Interviewer: The target is a nuclear transport factor 2 family protein from Flavobacteriales: MKKLCFLLLIIHFTSFAQQESDIEKLLLKKLPNVLGNMADQTPFGAGIRSLIGNKKSQLENTIVNQWIKYSKAFEYKDYEMLANYFSFPVVFHDLNEPEKIINKRQLIDKYKTIREDNIQEDYKYSILNRYNFIQLSDDFVILDAHYSRYNSKYKKIFFGRGLYSYKRVNTKWKLFEINTF

The starting design is a 74-residue minibinder: MTNEERRRARITVARKAVRFLKAHPDDIEGAVSETVRAAAEVGLDEQDGRAIIHFLIDYVEEGGSIDDFDFLLE

Computed backbone of the complex, before any changes:
């Protein structure tokens, strides 16, 4: 386990440097069947790739940055800014029942309840630990986001995962569906 | 900042974070604050700094060795 994680770290760190992209290709060719398939699917390997991995397109970078800004708006209770990342209607799915939000006021009320009434005690901030970027079409992407919440002592107090569905609206990308687990 | 500049900046910050955790393995508050400061110095935001340091802290808390990141130190 540790040696596999070490090899994953080497591969991902080297892919951030222009001259190191050739090193990444060489490492993957030398260890394709033993490490490649398992490395990409482990939570640790996916986390490394999300943090320092090679982002293949400007679209992936755009979506990840939008998700981070959405998360910061939630963290700072900036519900007006948070709502700007959504189109309407937007549907929220969890293990119980779907909820359809049809306007900005309903969205703000939903997130205010979560952030101010229902969030973990001593919550300070969230971090996107890792993600998978899934492009389904030119106009439809999903960000599979794995995130954590931390308290004032920098301890992890919650681990969350969601599928964040974005659609293209003119030149912008908007959330229209969120599935949480 | 370009994607290449951002990646090099993240590596620079990760290197500093590893050095800090090796020298001060129990100073989690210091590790977070110094890593966030280091991120700002190279043009990265607070999220980038926090993501870097919390990855290292979580790895160690889950039983990993900080020495696994020695390749960052050369």

Where do they meet?

Designer: The binder's third helix lies across a site made of helices, strands and loops. It meets the target's hydrophobic F44, I48, L51 and I127, its tyrosines Y125, Y150 and Y154, and its lysines K155 and K156. Every structure and change in binding here is predicted, not measured.

Interviewer: The first trial is Q47L/F69L. Binder Q47, in helix 3, rests against target I68, while F69, in helix 4, has no stable contact. True or false: predicted binding weakens.

Designer: True, by a lot. The binder shifts, L47 only grazes the target, and L69 meets target F44. Either substitution could be responsible.

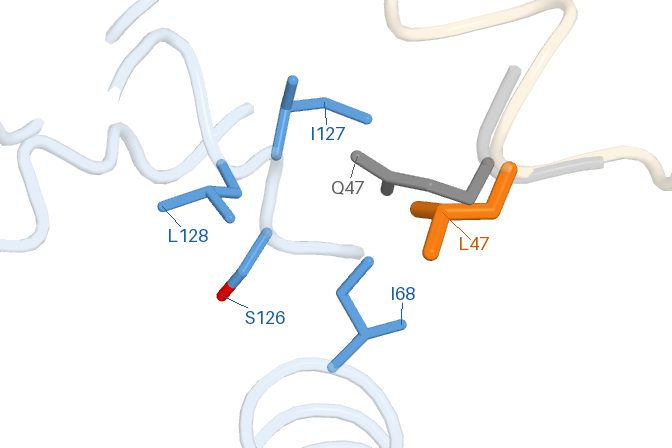
Q47L near target I68, S126, I127 and L128, with the old side chain gray, the new one orange and target residues blue. Only one of the repeated predictions is pictured each time, with dashes for its possible hydrogen bonds; the text goes by what most predictions agree on, which may be fewer bonds.

Interviewer: In R7K/E46G, binder R7, in helix 1, starts out brushing target G53, N54 and K55, and E46, in helix 3, brushes target K72. Is predicted binding enhanced?

Designer: No, diminished. Neither new residue grips the target, and the binder moves, losing its D58 hydrogen bond to target Y150. Glycine may also loosen the helix.

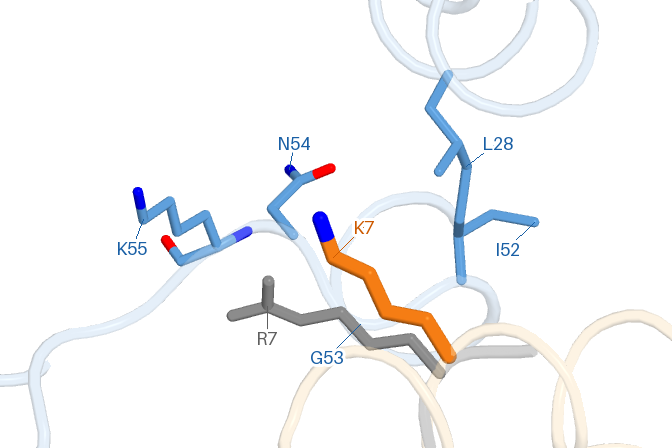
R7K with target I52, G53, N54 and K55.

Interviewer: Binder R10, in helix 1, hydrogen-bonds to the backbone of target L51. Where is R10W predicted to land relative to the incumbent, the best design so far?

Designer: Below it. The binder adopts another pose, with W10 against target F6, I10 and F44. The bulky ring may favor a competing hydrophobic patch.

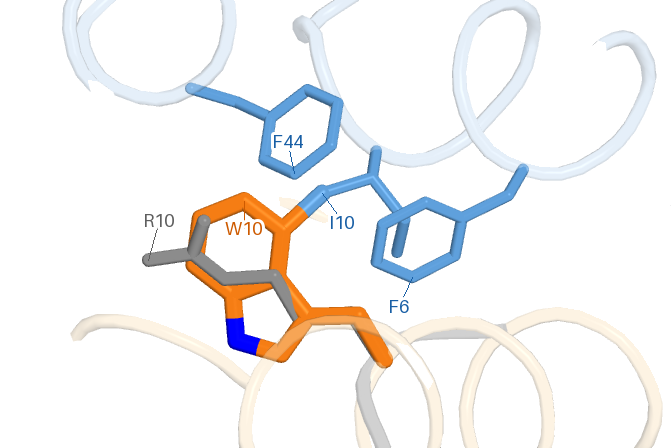
R10W with target F6, I10 and F44.

Interviewer: Does R7N, at that lightly touching binder arginine, strengthen the predicted hold?

Designer: No, it weakens. N7 hydrogen-bonds to target S50 and the G47 backbone, but binder F55 leaves target I48 and L51. The new bonds seem to come at the expense of hydrophobic packing.

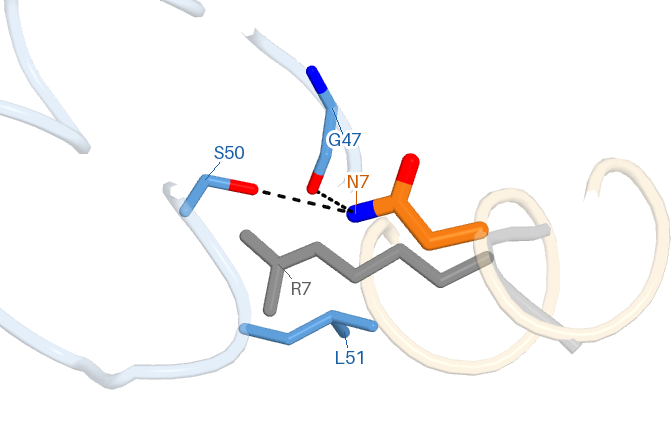
R7N with target G47, S50 and L51.

Interviewer: R7Y/E29K changes the same arginine and binder E29, which lies against target Y154 from helix 2. True or false: predicted binding drops.

Designer: True. Yet in the shifted pose Y7 packs against target I52 and K29 keeps Y154, so the contacts don't explain the loss.

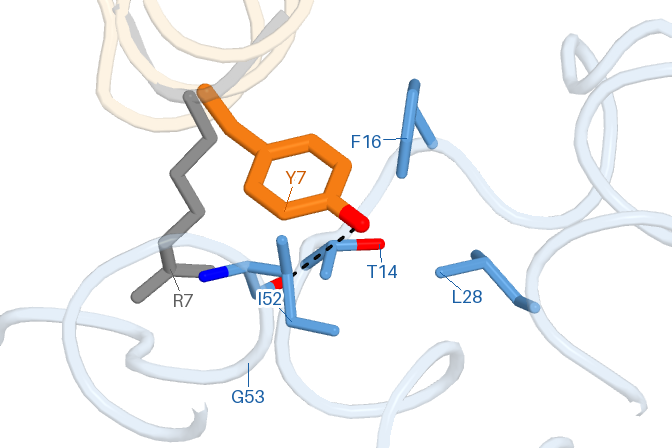
R7Y with target T14, F16, L28, I52 and G53.

Interviewer: In Q47I/F71L, the binder glutamine touches target I68, and F71, in helix 4, has no lasting partner. Is modelled binding enhanced?

Designer: No, reduced. I47 meets target I68 and K72, and L71 stays free. The binder shifts and its D58 loses the hydrogen bond to target Y150, a plausible cost.

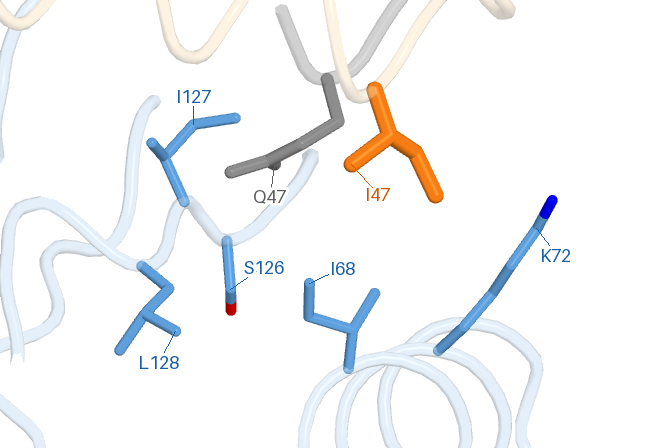
Q47I with target I68, K72, S126, I127 and L128.

Interviewer: R7E/E29Y replaces the binder's loosely engaged arginine and its glutamate on target Y154. Where is it expected to land?

Designer: Below the incumbent. E7 bonds to the target's G47 backbone, and Y29 covers target K153 and Y154. But binder F55 leaves target I48 and L51, and binder Y59 leaves F44, which may outweigh the gains.

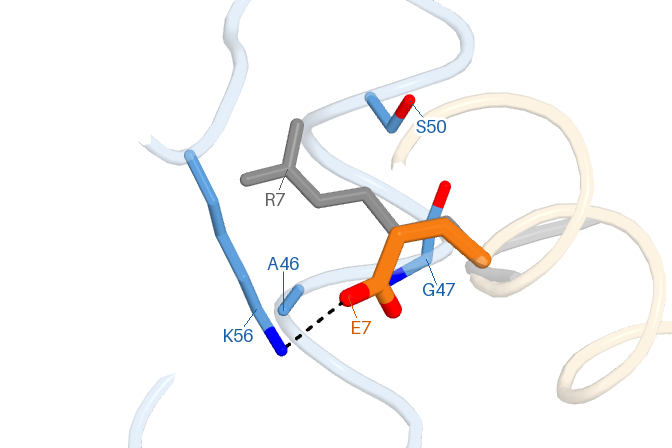
R7E with target A46, G47, S50 and K56.

Interviewer: Now D58N/L72M. Binder D58, in helix 3, hydrogen-bonds to target Y150 and forms a salt bridge with K156. Binder L72, in helix 4, has no regular contact. Does the predicted hold strengthen?

Designer: No, it gets weaker. Neutral N58 keeps neither bond, and M72 scarcely reaches the target. The missing charge is the likelier cause, though it isn't isolated.

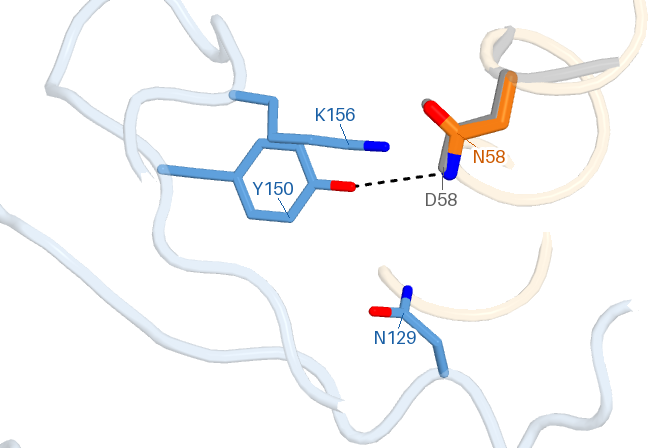
D58N with target N129, Y150 and K156.

Interviewer: A51W/D58E changes that same aspartate and binder A51, which skims target L51 and I127 from helix 3. True or false: predicted binding weakens.

Designer: False, it gets stronger, and this becomes the incumbent. W51 packs against target I127 and N129 and hydrogen-bonds to the N129 backbone, while E58 keeps both of the aspartate's bonds. As the pose adjusts, binder I28 reaches target Y154 and binder D45 pairs with target K72. Tryptophan probably fills space that alanine leaves empty, but the substitutions share the credit.

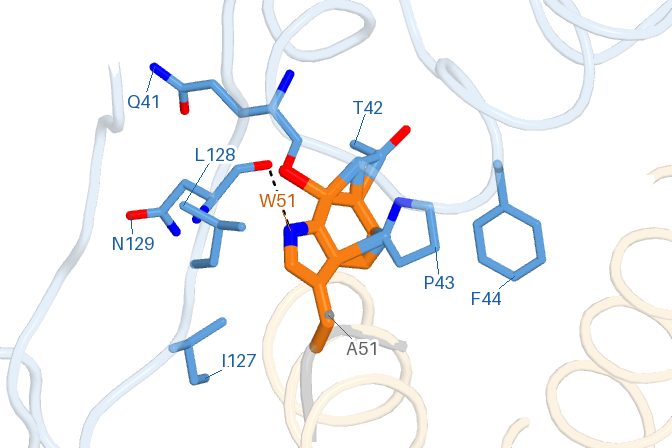
A51W with target F44, I127, L128 and N129.

Interviewer: Next is Q47W/R50Y. Binder Q47 now touches target I68 and L128, bonding to the L128 backbone. Binder R50, also in helix 3, lies on target Y125 and I127 and pairs with E75. Is predicted binding enhanced?

Designer: No, greatly diminished. Both rings find packing, but the E75 salt bridge goes, along with binder W51's backbone bond. Extra aromatic surface apparently can't replace those polar links.

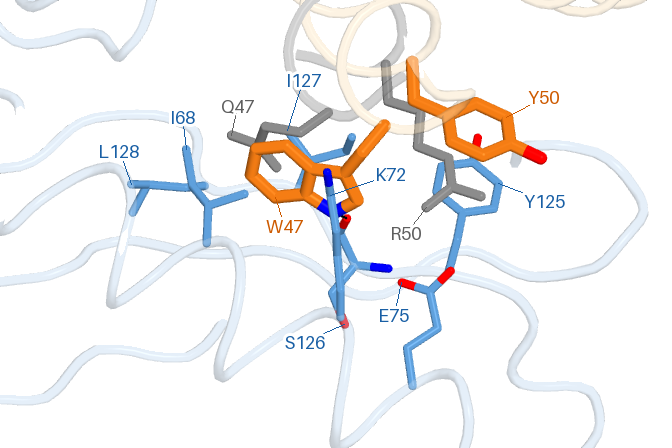
Q47W/R50Y with target I68, K72, E75, Y125, I127 and L128.

Interviewer: R50W/Y59M replaces the arginine paired with target E75, plus binder Y59, in helix 3, which now lacks a steady partner. Where does the prediction put it?

Designer: Far below the incumbent. No reliable pose emerges, so blaming the lost arginine is only an inference.

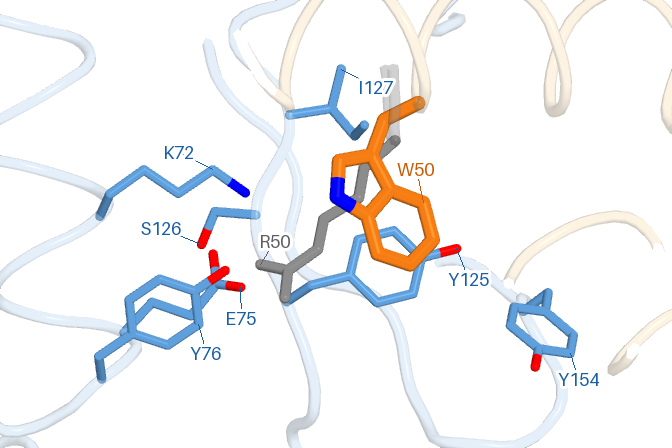
R50W with target K72, E75, Y125 and I127.

Interviewer: Binder R10 now sits near the like charge of target K56. Does R10K strengthen the modelled hold?

Designer: No, it stays roughly level, and the incumbent stands. K10 just brushes target S50 and L51. Packing gained elsewhere may offset a lost salt bridge between binder E46 and target K72.

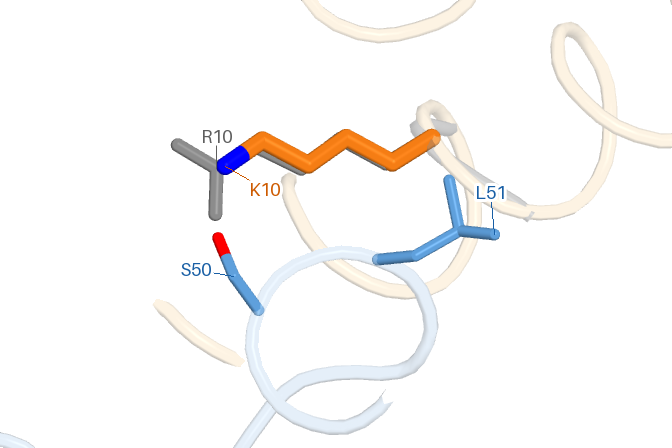
R10K with target S50 and L51.

Interviewer: In R15Y/F55W, binder R15, in helix 1, has no firm contact, and F55, in helix 3, rests on target F44. True or false: predicted binding falls.

Designer: False, it barely shifts, and neither substitution is kept. Y15 stays free, and W55 settles on target I48 instead, seemingly an even trade of hydrophobic contacts.

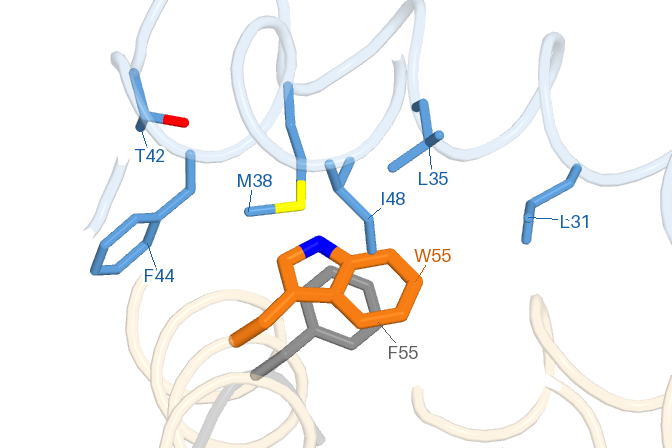
F55W with target M38, T42, F44 and I48.

Interviewer: Binder E58 holds target Y150 and K156. Is binding predicted to be enhanced by E58A?

Designer: No, sharply diminished. Alanine can make neither bond and ends up faintly touching target L35 and M38 as the binder slips. This lone substitution suggests the acid anchors the helix.

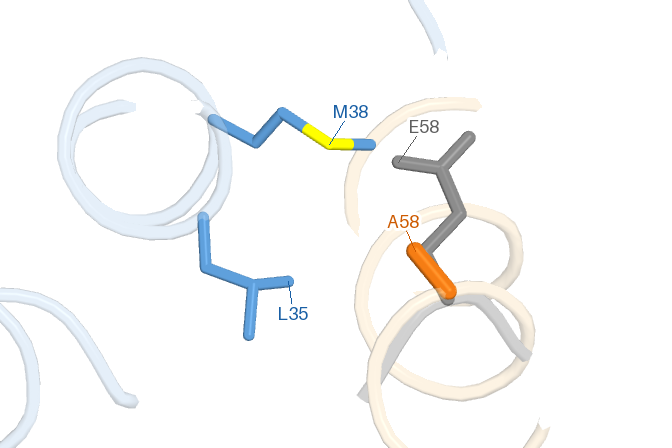
E58A with target L35 and M38.

Interviewer: Consider H54Y/F55N. Binder H54, in helix 3, hydrogen-bonds to target Y125 and nestles among Y125, I127, Y150 and Y154. Binder F55 touches target F44. Where is the variant expected to land?

Designer: Far below the incumbent, without a trustworthy pose. Tyrosine may crowd the histidine's niche, or asparagine may be too polar for the hydrophobic patch.

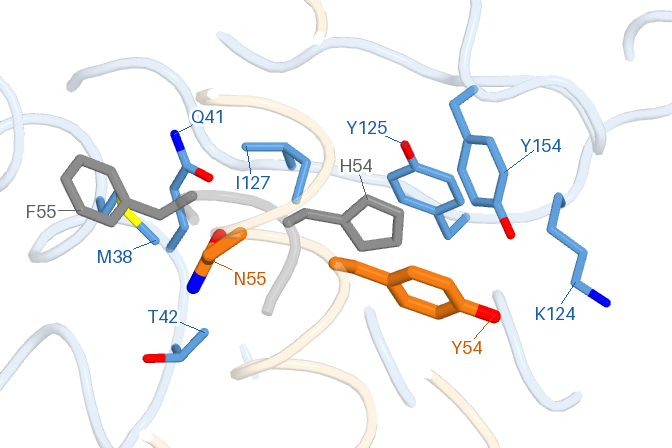
H54Y/F55N with target M38, T42, Y125, I127 and Y154.

Interviewer: In N3D/Q47E, binder N3, in helix 1, starts with a hydrogen bond to target N61, and Q47 with its contacts to target I68 and L128. Does the predicted hold strengthen?

Designer: No, it stays about where it is, so the incumbent remains. D3 disengages. E47 pairs with target K72, while binder D45 and E46 lose that lysine, so one acid seems simply to take over from others.

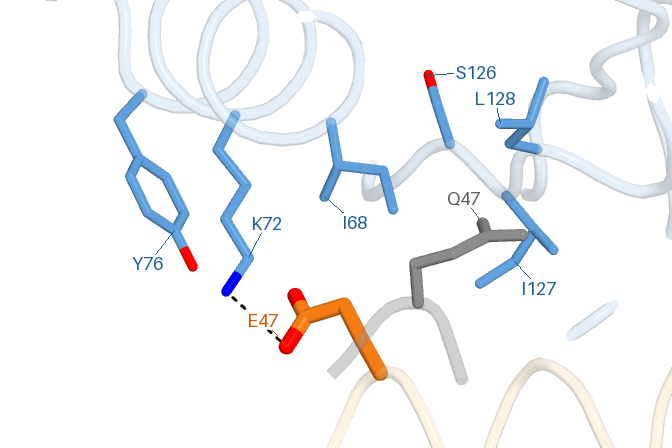
Q47E with target I68, K72, Y76 and L128.

Interviewer: R50I/W51M replaces the binder arginine paired with target E75 and the tryptophan on target I127 and N129. True or false: predicted binding weakens.

Designer: True, severely. In a different pose, I50 keeps only target Y125, and M51 meets target Q41, T42 and I127. Losing both the salt bridge and the backbone bond probably unseats the helix.

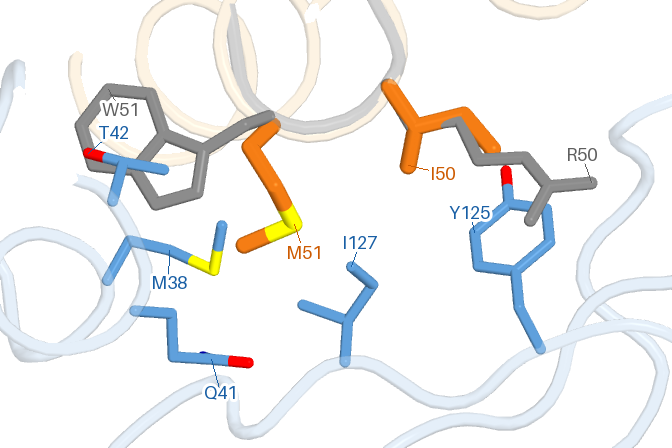
R50I/W51M with target Q41, T42, Y125 and I127.

Interviewer: Binder R7 now only grazes target L51. Is predicted binding enhanced by R7S?

Designer: Yes, enhanced, making it the new incumbent. S7 itself hardly touches target L51, I52 and G53, but the binder resettles and its W51 gains target L51. A very small side chain may leave room for that. The larger replacements all lose, though they come before A51W/D58E, so the comparison is imperfect.

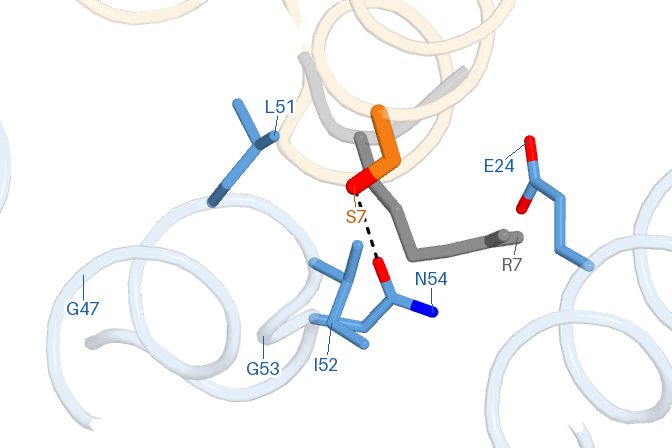
R7S with target G47, L51, I52, G53 and N54.

Interviewer: Which design is best overall?

Designer: R7S/A51W/D58E, which has a confidently modelled interface and is predicted to bind far better than the start: MTNEERSRARITVARKAVRFLKAHPDDIEGAVSETVRAAAEVGLDEQDGRWIIHFLIEYVEEGGSIDDFDFLLE

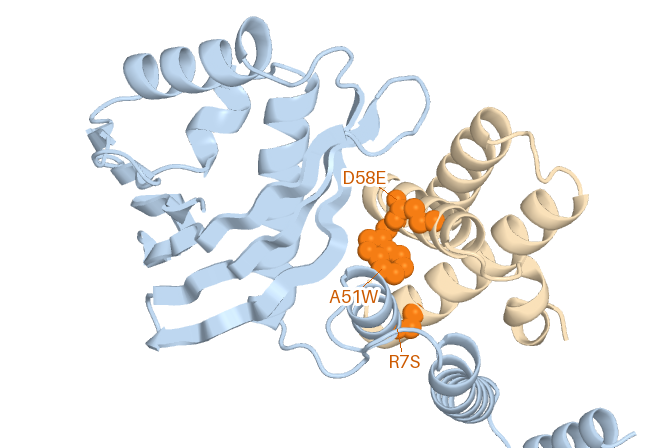
The final complex, with the target pale blue, the binder pale orange and the changed side chains as orange spheres.

Interviewer: What does this target want from a binder?

Designer: The predictions favor an interface carried by helix 3. The clearest need is an acid at binder position 58, facing target Y150 and K156. They also favor tryptophan at 51, spanning target I48, L51, I127 and N129, arginine at 50 for target E75, histidine at 54 among the tyrosines, and an aromatic at 55 near target F44 and I48. Those preferences rest on paired substitutions, so they are less certain.

At the edges, they favor serine at binder position 7, arginine or lysine at 10, glutamine or glutamate at 47, and an acid within reach of target K72. Avoid neutralizing 58, putting tryptophan at 10, or trading the polar side chains at 47 and 50 for hydrophobic ones. New contacts at the rim tend not to pay when they pull helix 3 off its partners.